Changing a nanobody against a bacterial NIPSNAP protein

The target is a bacterial NIPSNAP family containing protein, possibly just one domain of it: MFLELRQYTTNPGQRDNWVQFMEETIIPFQVSKGMVIVGSFRGERERPDATQDENQYVWIRRFESESERERLYKAVYQSDEWVNNIAPRIPAMLDRDKIVVTRIEPTAASVIH

The starting nanobody, numbered sequentially along its chain, is: QVQLQESGGGLVQAGGSLRLSCAASGTLSSDEMDGWYRQAPGKQREWVAGITFSGNTFYADFVKGRFTISRDNAKNTVFLQMNSLKPEDTAVYYCNRQDARIDITDYPWGKGTQVTVSS

This is the structural model for those sequences.
Amino acid sequence: MFLELRQYTTNPGQRDNWVQFMEETIIPFQVSKGMVIVGSFRGERERPDATQDENQYVWIRRFESESERERLYKAVYQSDEWVNNIAPRIPAMLDRDKIVVTRIEPTAASVIH
Amino acid sequence: QVQLQESGGGLVQAGGSLRLSCAASGTLSSDEMDGWYRQAPGKQREWVAGITFSGNTFYADFVKGRFTISRDNAKNTVFLQMNSLKPEDTAVYYCNRQDARIDITDYPWGKGTQVTVSS
Repeated sequence: MFLELRQYTTNPGQRDNWVQFMEETIIPFQVSKGMVIVGSFRGERERPDATQDENQYVWIRRFESESERERLYKAVYQSDEWVNNIAPRIPAMLDRDKIVVTRIEPTAASVIH
Repeated sequence: QVQLQESGGGLVQAGGSLRLSCAASGTLSSDEMDGWYRQAPGKQREWVAGITFSGNTFYADFVKGRFTISRDNAKNTVFLQMNSLKPEDTAVYYCNRQDARIDITDYPWGKGTQVTVSS
């Protein structure tokens, strides 16, 4: 079992649109195929120190094995719905050059599993 | 390795038209799409239009029906027909190919083709 930590930078002014697209379209579709989403986050909007990441989005997926990840990736990313209706909308909202994906495992103190 | 080369830019008066071409060295896979992007000096690169393997087309809101993306599969070439050009369309235009999986960095950017629209 491992988690994918996915860190995204949205295009300027697009974070609210991206979060809406994630919540209304991408996450429900991926869950319908069997993906397990354990977290969905955006950069803090109002920080007292005036430091903000207005374009940051972070989400976390869980997989039981590499074989399960490969099977679910095929079911999602090779689907007609993803290829023809979902993926083509991404470039307007997300800077794909700044995607960072990190594989992580929970420690004993983690409440996220 | 797949390479993408842009051509067809130039200087045109406002209201004019240009047709950009993007020659690819390899065929498009069913889980890939091609797109046009542009970058004006001092601005971030922005997406203009996209075309899927099955031929579905998508456009940025600012296009407003002025541009048309198309593909000739026999020639591995993607086109951008730009009509009713405005000075704000002045930019270097790039094509790029992207994997539908949002976890992979796609192909490197080419040199692009300059479009200059005079008022």

All structures and binding effects here are model predictions, and experiments might show something different.

If p.Asp103Val were adopted, would it be worth keeping for binding? Result: not especially; predicted binding barely changes. In the binder's CDR3 loop, Asp103 sits near the target's Glu4, negative beside negative. Valine removes that pairing but only grazes the target's Arg6, Ile99 and Val101, and binder Gln98 stops resting against the target's Arg96. The starting design remains the parent, the best so far, on which each new mutant is built.

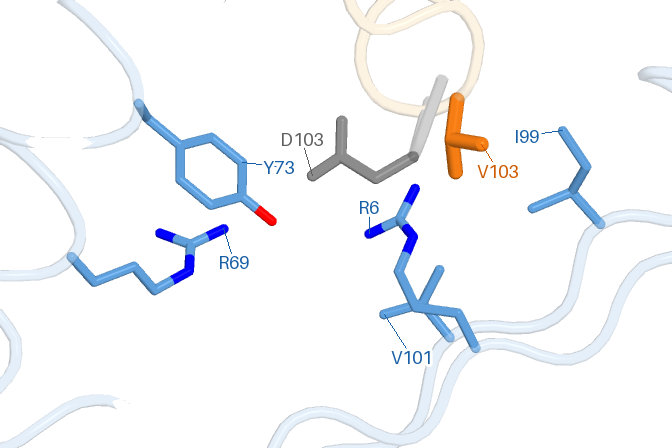
p.Asp103Val, with the old side chain gray, the new one orange, and target residues including Arg6, Ile99 and Val101 blue. Dashes in these pictures mark polar contacts in a single prediction; only those that persist from model to model count as bonds in the text.

Does p.Gln98Phe cost us anything in binding? Result: yes, predicted binding declines. Gln98, in CDR3, lies against the target's Arg96. Phenylalanine is bulkier and lacks the polar amide, which may suit that charged neighbor poorly, but the mutant has no reliable placement on the target from which to tell.

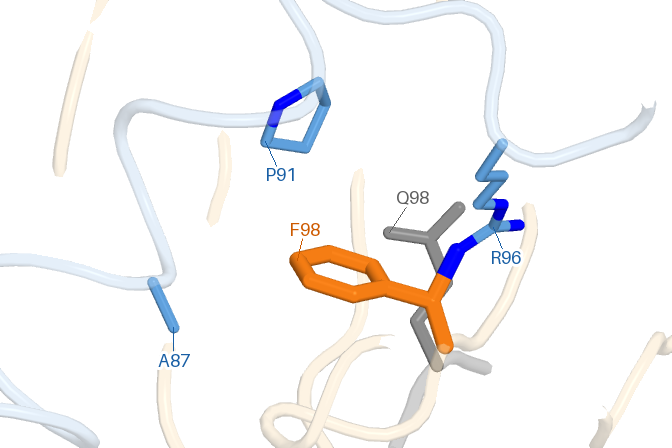
p.Gln98Phe with the target's Ala87, Pro91 and Arg96.

True or false: p.Met33Leu + p.Ala100Trp + p.Asp103Ile binds less tightly than the parent. Result: true, it is predicted to bind far less tightly. In the parent, Met33 of CDR1 leans on the target's Pro88, Ala100 makes a backbone hydrogen bond to the target's Trp82, and Asp103 is near the target's Glu4. A large tryptophan could crowd the space at 100, but the mutant's position is uncertain and no single change can be blamed.

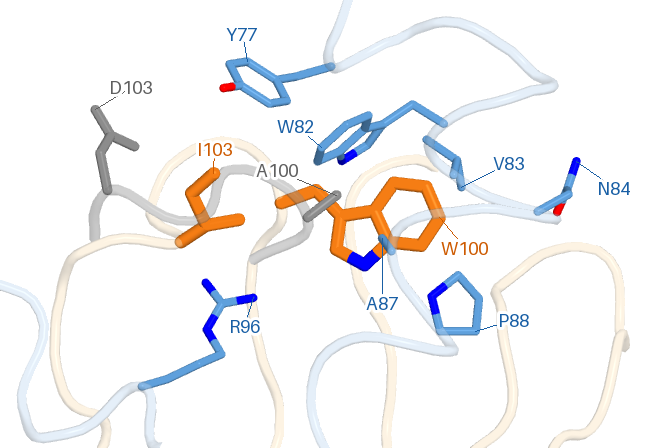
p.Ala100Trp and p.Asp103Ile, laid onto the parent's pose, with target residues including Trp82, Val83 and Arg96.

How would you characterise the impact of p.Ser54Ala on the bound state? Result: the modelled bound state is stabilised. Ser54, in CDR2, hydrogen bonds to the target's Asn84, whereas alanine has no hydroxyl and hardly reaches it. The contacts do not explain the gain, though a hydrogen bond can be worth little when water offers an equally good one. This mutant becomes the parent.

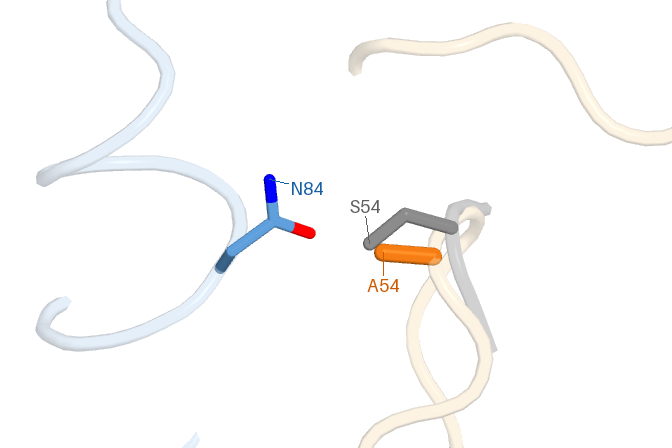
p.Ser54Ala beside the target's Asn84.

Would p.Ala54Ser + p.Phe58Met + p.Asp103Val be worth keeping? Result: no, predicted binding falls sharply, and the mutant finds no dependable orientation. Besides undoing the last gain, it replaces the CDR2 ring that lies on the target's Pro88 and Arg89. It also removes Asp103, which in this parent forms a salt bridge with the target's Arg6 and touches its Val101. Any of these losses could contribute.

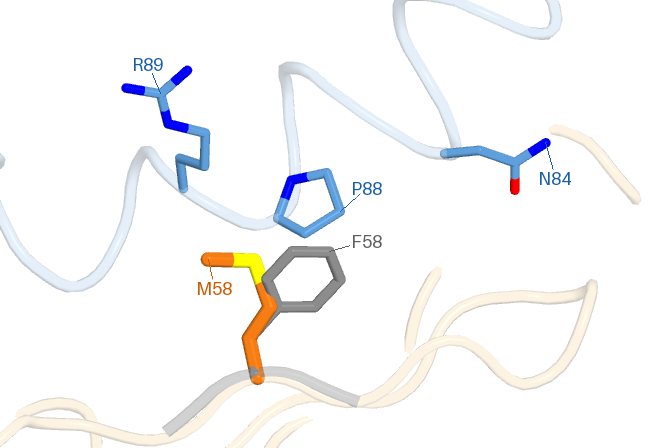
p.Phe58Met with the target's Asn84, Pro88 and Arg89.

Does p.Asn56Tyr cost us any binding? Result: no, it is predicted to gain binding. Asn56, in CDR2, hydrogen bonds to the backbone of the target's Asn84; tyrosine instead packs against that residue, and its broad ring plausibly covers this helix surface better. Elsewhere, binder Ala100 meets the target's Val83 and binder Asp106 gains a salt bridge with the target's Arg96, while binder Met33 leaves the target's Pro91. The parent now carries Ala54 and Tyr56.

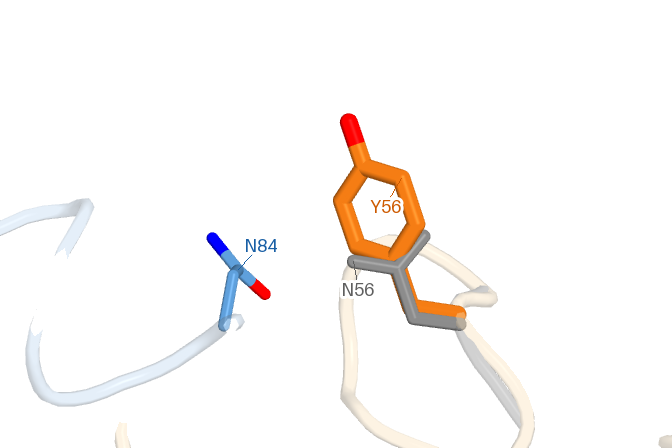
p.Asn56Tyr beside the target's Asn84.

True or false: p.Thr52Ile + p.Tyr56Lys + p.Arg101Tyr weakens binding. Result: true, and the predicted loss is large. In CDR2, Ile52 still touches the target's Pro88 but cannot make threonine's hydrogen bond to its Asn84, and Lys56 scarcely meets that asparagine. In CDR3, Tyr101 keeps the packing on the target's Tyr73 and Tyr77, trading a backbone hydrogen bond to its Arg96 for a hydrogen bond to its Gln78. The loosened hold on Asn84 is a reasonable suspect, though it is not tested alone.

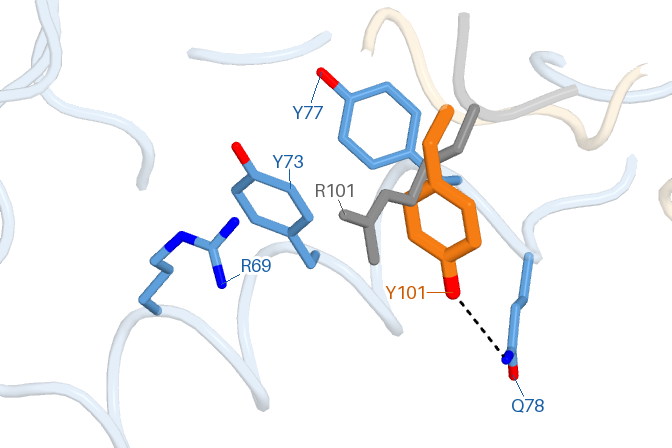
p.Arg101Tyr with the target's Arg69, Tyr73, Tyr77 and Gln78.

What does p.Gln98Leu + p.Ile102Thr + p.Asp106Ser do to the bound state? Result: it is strongly destabilised in the prediction. All three changes are in CDR3. Ile102 nestles among the target's Tyr8, Ile90, Arg96 and Ile99, and the smaller, more polar threonine gives up that largely hydrophobic seat. Leu98 loses glutamine's hydrogen bond to the target's Arg96, and Ser106 exchanges a salt bridge with that arginine for a hydrogen bond to the target's Asp97. Lost packing and lost polar pairing may both matter.

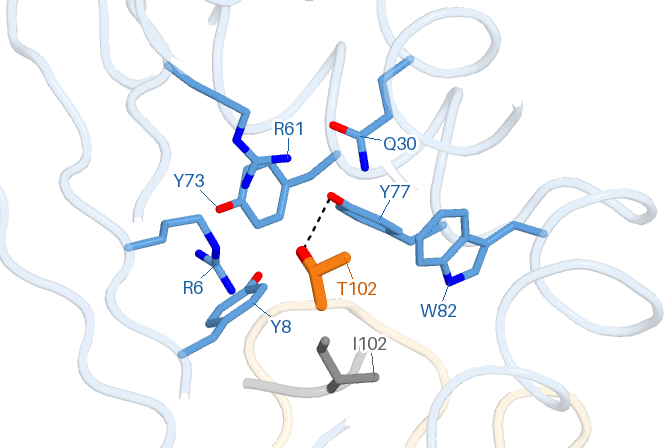
p.Ile102Thr with target residues including Arg6, Tyr8, Tyr73 and Tyr77.

If p.Ile102Trp were adopted, would it earn its place? Result: not especially; computed binding is about the same. Tryptophan keeps isoleucine's contacts with the target's Ile90, Arg96 and Ile99, leaves its Tyr8, reaches its Pro91 and Leu94, and makes a backbone hydrogen bond to its Arg6. The site evidently has room for a large ring, but lost packing at binder Phe58, Gln98 and Ala100 may offset the gains. The parent keeps Ile102.

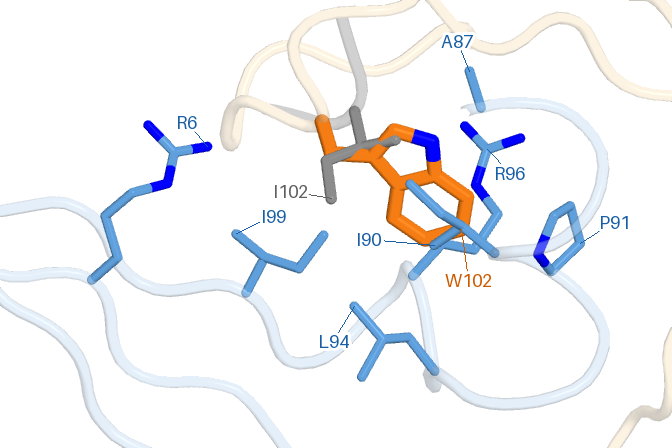
p.Ile102Trp with target residues including Ile90, Pro91, Leu94 and Ile99.

Is there a binding cost to p.Ile102Trp + p.Asp103Tyr + p.Asp106Glu? Result: yes, binding is predicted to weaken. Trp102 packs much as it did alone, when it was neutral, so suspicion falls on its companions. Tyr103 gives up the salt bridge with the target's Arg6 and only brushes Arg6 and Tyr73. Glu106 keeps aspartate's charge, yet with its longer side chain it loses the salt bridge to the target's Arg96 and finds no lasting partner.

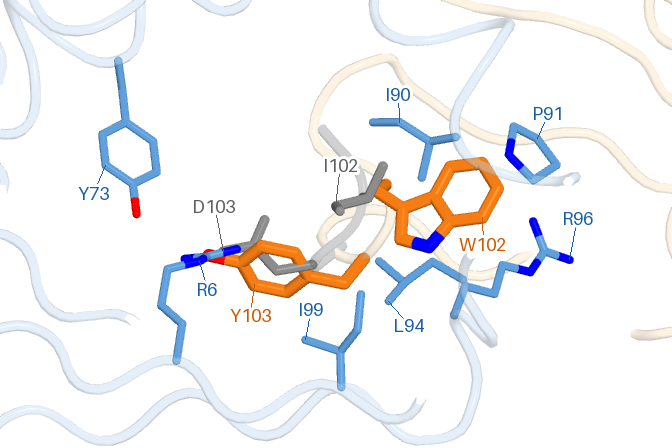
p.Ile102Trp and p.Asp103Tyr with target residues including Arg6, Tyr73, Ile90 and Arg96.

True or false: p.Arg101Ser + p.Ile102Phe + p.Ile104Asp binds less tightly than the parent. Result: false; it is predicted to bind more tightly. Ser101 removes a positive charge from beside the target's Arg69 and keeps contact with its Tyr77, while giving up its Tyr73 and the backbone bond to its Arg96. Phe102 settles against the target's Ala87, Ile90, Pro91 and Ile99. Ile104 hardly touches the target, and Asp104 has no steady contact.

Meanwhile binder Asp103 gains a salt bridge with the target's Arg69 and a hydrogen bond to its Tyr73, despite the nearby Glu4, and binder Asp106 lets go of the target's Arg96. Better charge matching and hydrophobic fit are plausible reasons for the gain, but the credit belongs to the set. All three changes pass into the parent.

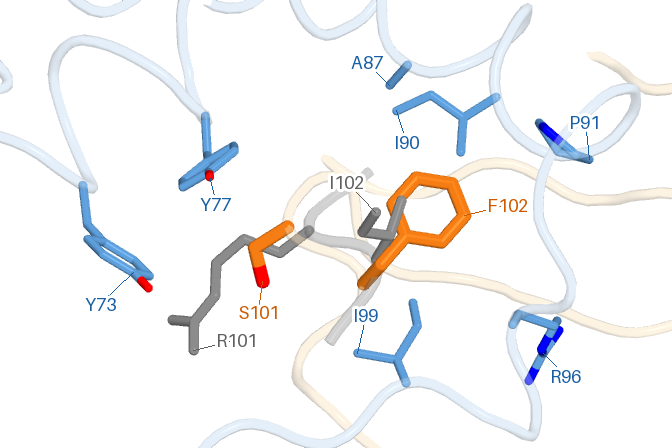
p.Ile102Phe and p.Arg101Ser with target residues including Tyr77, Ala87, Ile90, Pro91 and Ile99.

How would you describe the effect of p.Phe53Ser on the bound state? Result: the modelled bound state is essentially unaltered. Neither phenylalanine nor serine at this CDR2 position holds a contact with the target, which probably explains why so different a side chain matters so little. The parent stays.

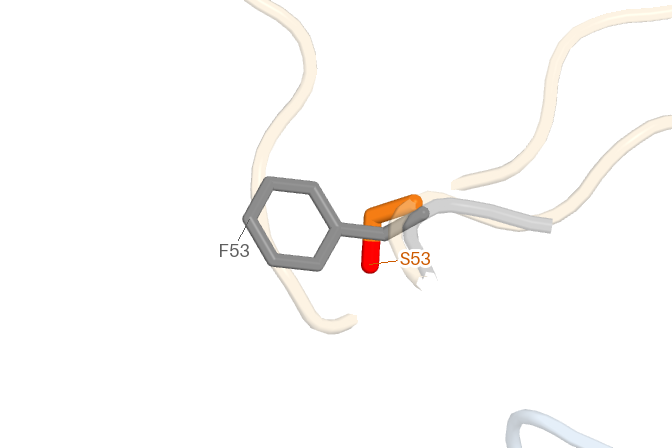
p.Phe53Ser, with no target residue near enough to draw.

Would p.Met33Tyr + p.Asn96Trp + p.Asp103Gln be worth adopting? Result: no, predicted binding drops a long way. Tyr33 keeps methionine's packing on the target's Ala87, Pro88 and Pro91 and adds a hydrogen bond to the Ala87 backbone. At the base of CDR3, Trp96 presses against the target's Arg96 where asparagine makes a hydrogen bond. Uncharged Gln103 forfeits the salt bridges to the target's Arg6 and Arg69 and the bond to its Tyr73. That looks the likeliest cause, although the changes are not separated.

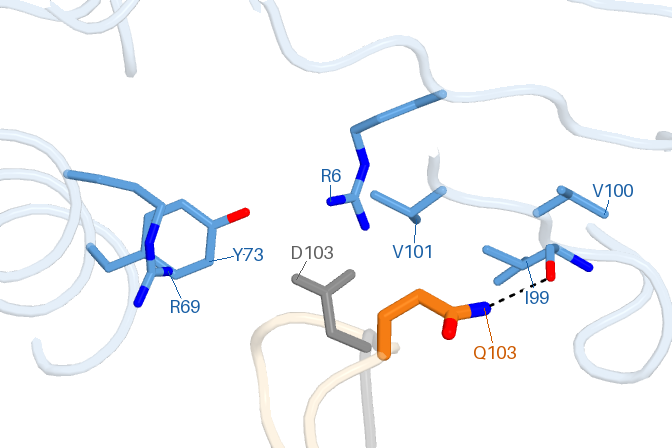
p.Asp103Gln with target residues including Arg6, Arg69, Tyr73 and Val101.

Does p.Ala54Phe + p.Ser101Gly + p.Tyr107Phe cost us anything? Result: yes, a great deal of predicted binding. In the parent, Ala54 and Tyr107 only skim the target's Asn84 and Arg96 respectively, and Ser101 rests on its Tyr77. Phenylalanine might crowd position 54, and glycine might loosen CDR3, but with no trustworthy model of the complex these remain guesses.

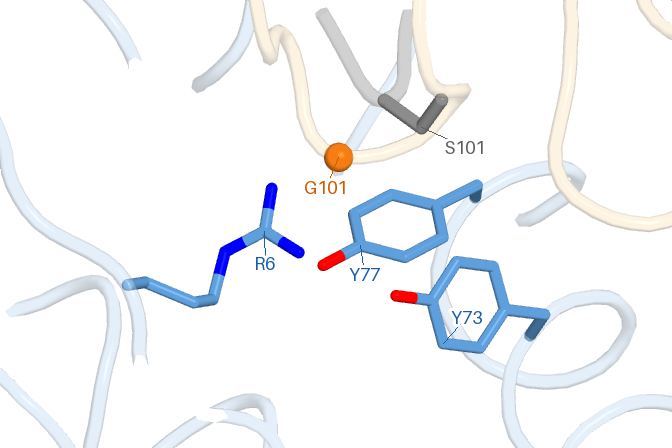
p.Ser101Gly with the target's Arg6, Tyr73 and Tyr77.

True or false: p.Arg97Tyr binds less tightly than the parent. Result: false; predicted binding is roughly equal. This CDR3 residue hydrogen bonds to the target's Arg96 through the backbone, and tyrosine preserves that bond, so the side chain appears to matter little. The parent keeps Arg97.

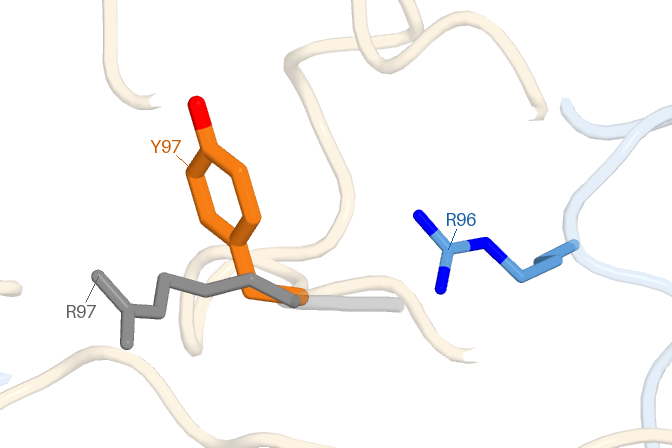
p.Arg97Tyr beside the target's Arg96.

What impact does p.Ser101Pro have on the bound state? Result: its computed stability is about the same. Proline retains serine's contact with the target's Tyr77, adds its Tyr73, and gains a backbone hydrogen bond to its Arg6. The compact ring seems to suit these aromatic neighbors, but binder Phe58 and Gln98 lose packing elsewhere, perhaps cancelling any benefit. Ser101 stays.

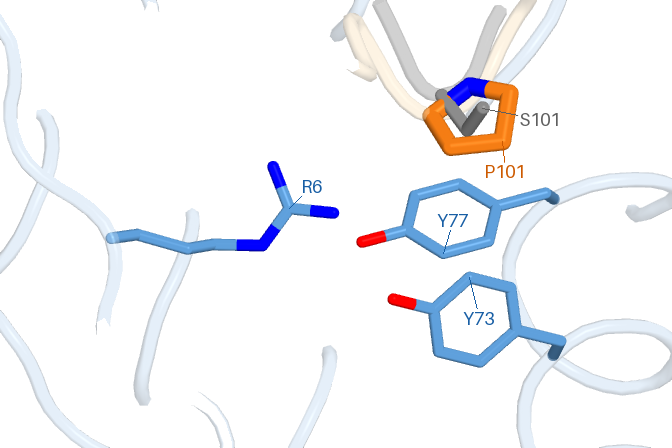
p.Ser101Pro with the target's Arg6, Tyr73 and Tyr77.

If p.Arg97Glu were adopted, would binding benefit? Result: not especially; predicted binding hardly moves. The backbone hydrogen bond to the target's Arg96 survives even a reversal of charge. With positive, aromatic and negative residues all faring alike, the main chain seems to do the work here, and the parent is unchanged.

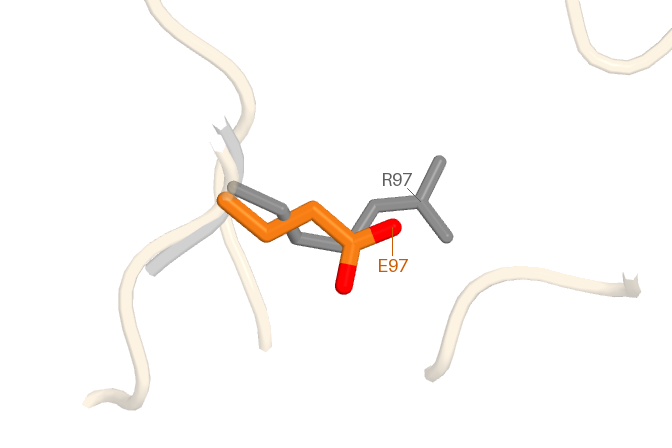
p.Arg97Glu, with no target residue close enough to be drawn.

Do we pay for p.Asn96Tyr in binding? Result: no, binding is expected to hold. Tyrosine loses asparagine's hydrogen bond to the target's Arg96 and only lightly touches that arginine and Pro91. Binder Tyr107 picks up a backbone hydrogen bond to the same arginine, which may compensate. With nothing gained overall, Asn96 stays.

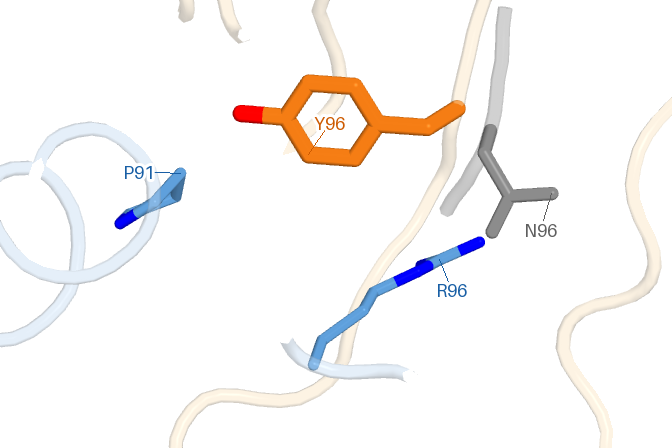
p.Asn96Tyr with the target's Pro91 and Arg96.

True or false: p.Ser30Ala + p.Ala100Tyr + p.Phe102Trp binds less tightly than the parent. Result: true, far less tightly in the prediction. Position 30, in CDR1, grazes the target's Val83 either way. Tyr100 keeps the backbone bond to the target's Trp82 and adds packing on its Trp82, Val83 and Ala87, while Trp102 leaves Ala87 and reaches the target's Leu94 and Arg96. Yet binder Met33 loses the target's Ala87, and binder Thr52 loses its bond to the target's Asn84. Tryptophan at 102 is tolerated in an earlier parent, so bulk at 100, alone or alongside it, may be pushing the other loops off the helix.

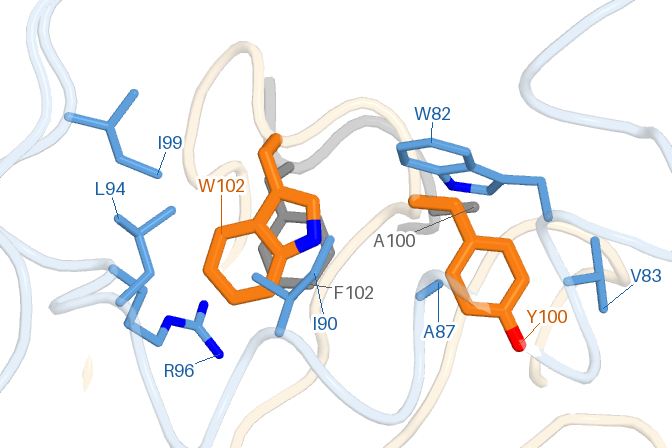
p.Phe102Trp and p.Ala100Tyr with target residues including Trp82, Val83, Ala87 and Leu94.

The best design overall carries p.Ser54Ala + p.Asn56Tyr + p.Arg101Ser + p.Ile102Phe + p.Ile104Asp. It is predicted to bind far better than the start, with a confidently modelled interface, and its sequence is: QVQLQESGGGLVQAGGSLRLSCAASGTLSSDEMDGWYRQAPGKQREWVAGITFAGYTFYADFVKGRFTISRDNAKNTVFLQMNSLKPEDTAVYYCNRQDASFDDTDYPWGKGTQVTVSS

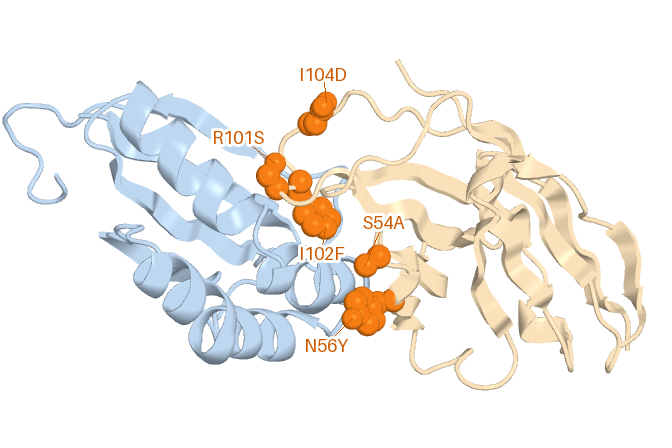
The whole final complex, with the target pale blue, the binder pale orange, and side chains that differ from the start as orange spheres.

What, then, does this target want? The predictions favor hydrophobic cover for its helical stretch from Ala87 to Ala92, supplied by binder Met33, Trp47 and Phe58, and a substantial hydrophobic residue at binder 102, here phenylalanine, reaching the target's Ile90 and Ile99. Around the target's Asn84 they favor alanine at 54 and tyrosine at 56, with Thr52 supplying a hydrogen bond. They favor a compact, uncharged residue at 101 beside an aspartate at 103 that pairs with the target's Arg6 and Arg69. The target's Arg96 is met by binder Gln98 and Asn96, and its Asp97 by the framework's Arg45 and Trp109. Binder positions 53, 96 and 97 tolerate the substitutions tried.

The predictions disfavor phenylalanine at 98. Less certainly, since the evidence comes from combined changes, they argue against large rings at 100, a small polar residue at 102, and removing the charge at 103 once it has arginine partners.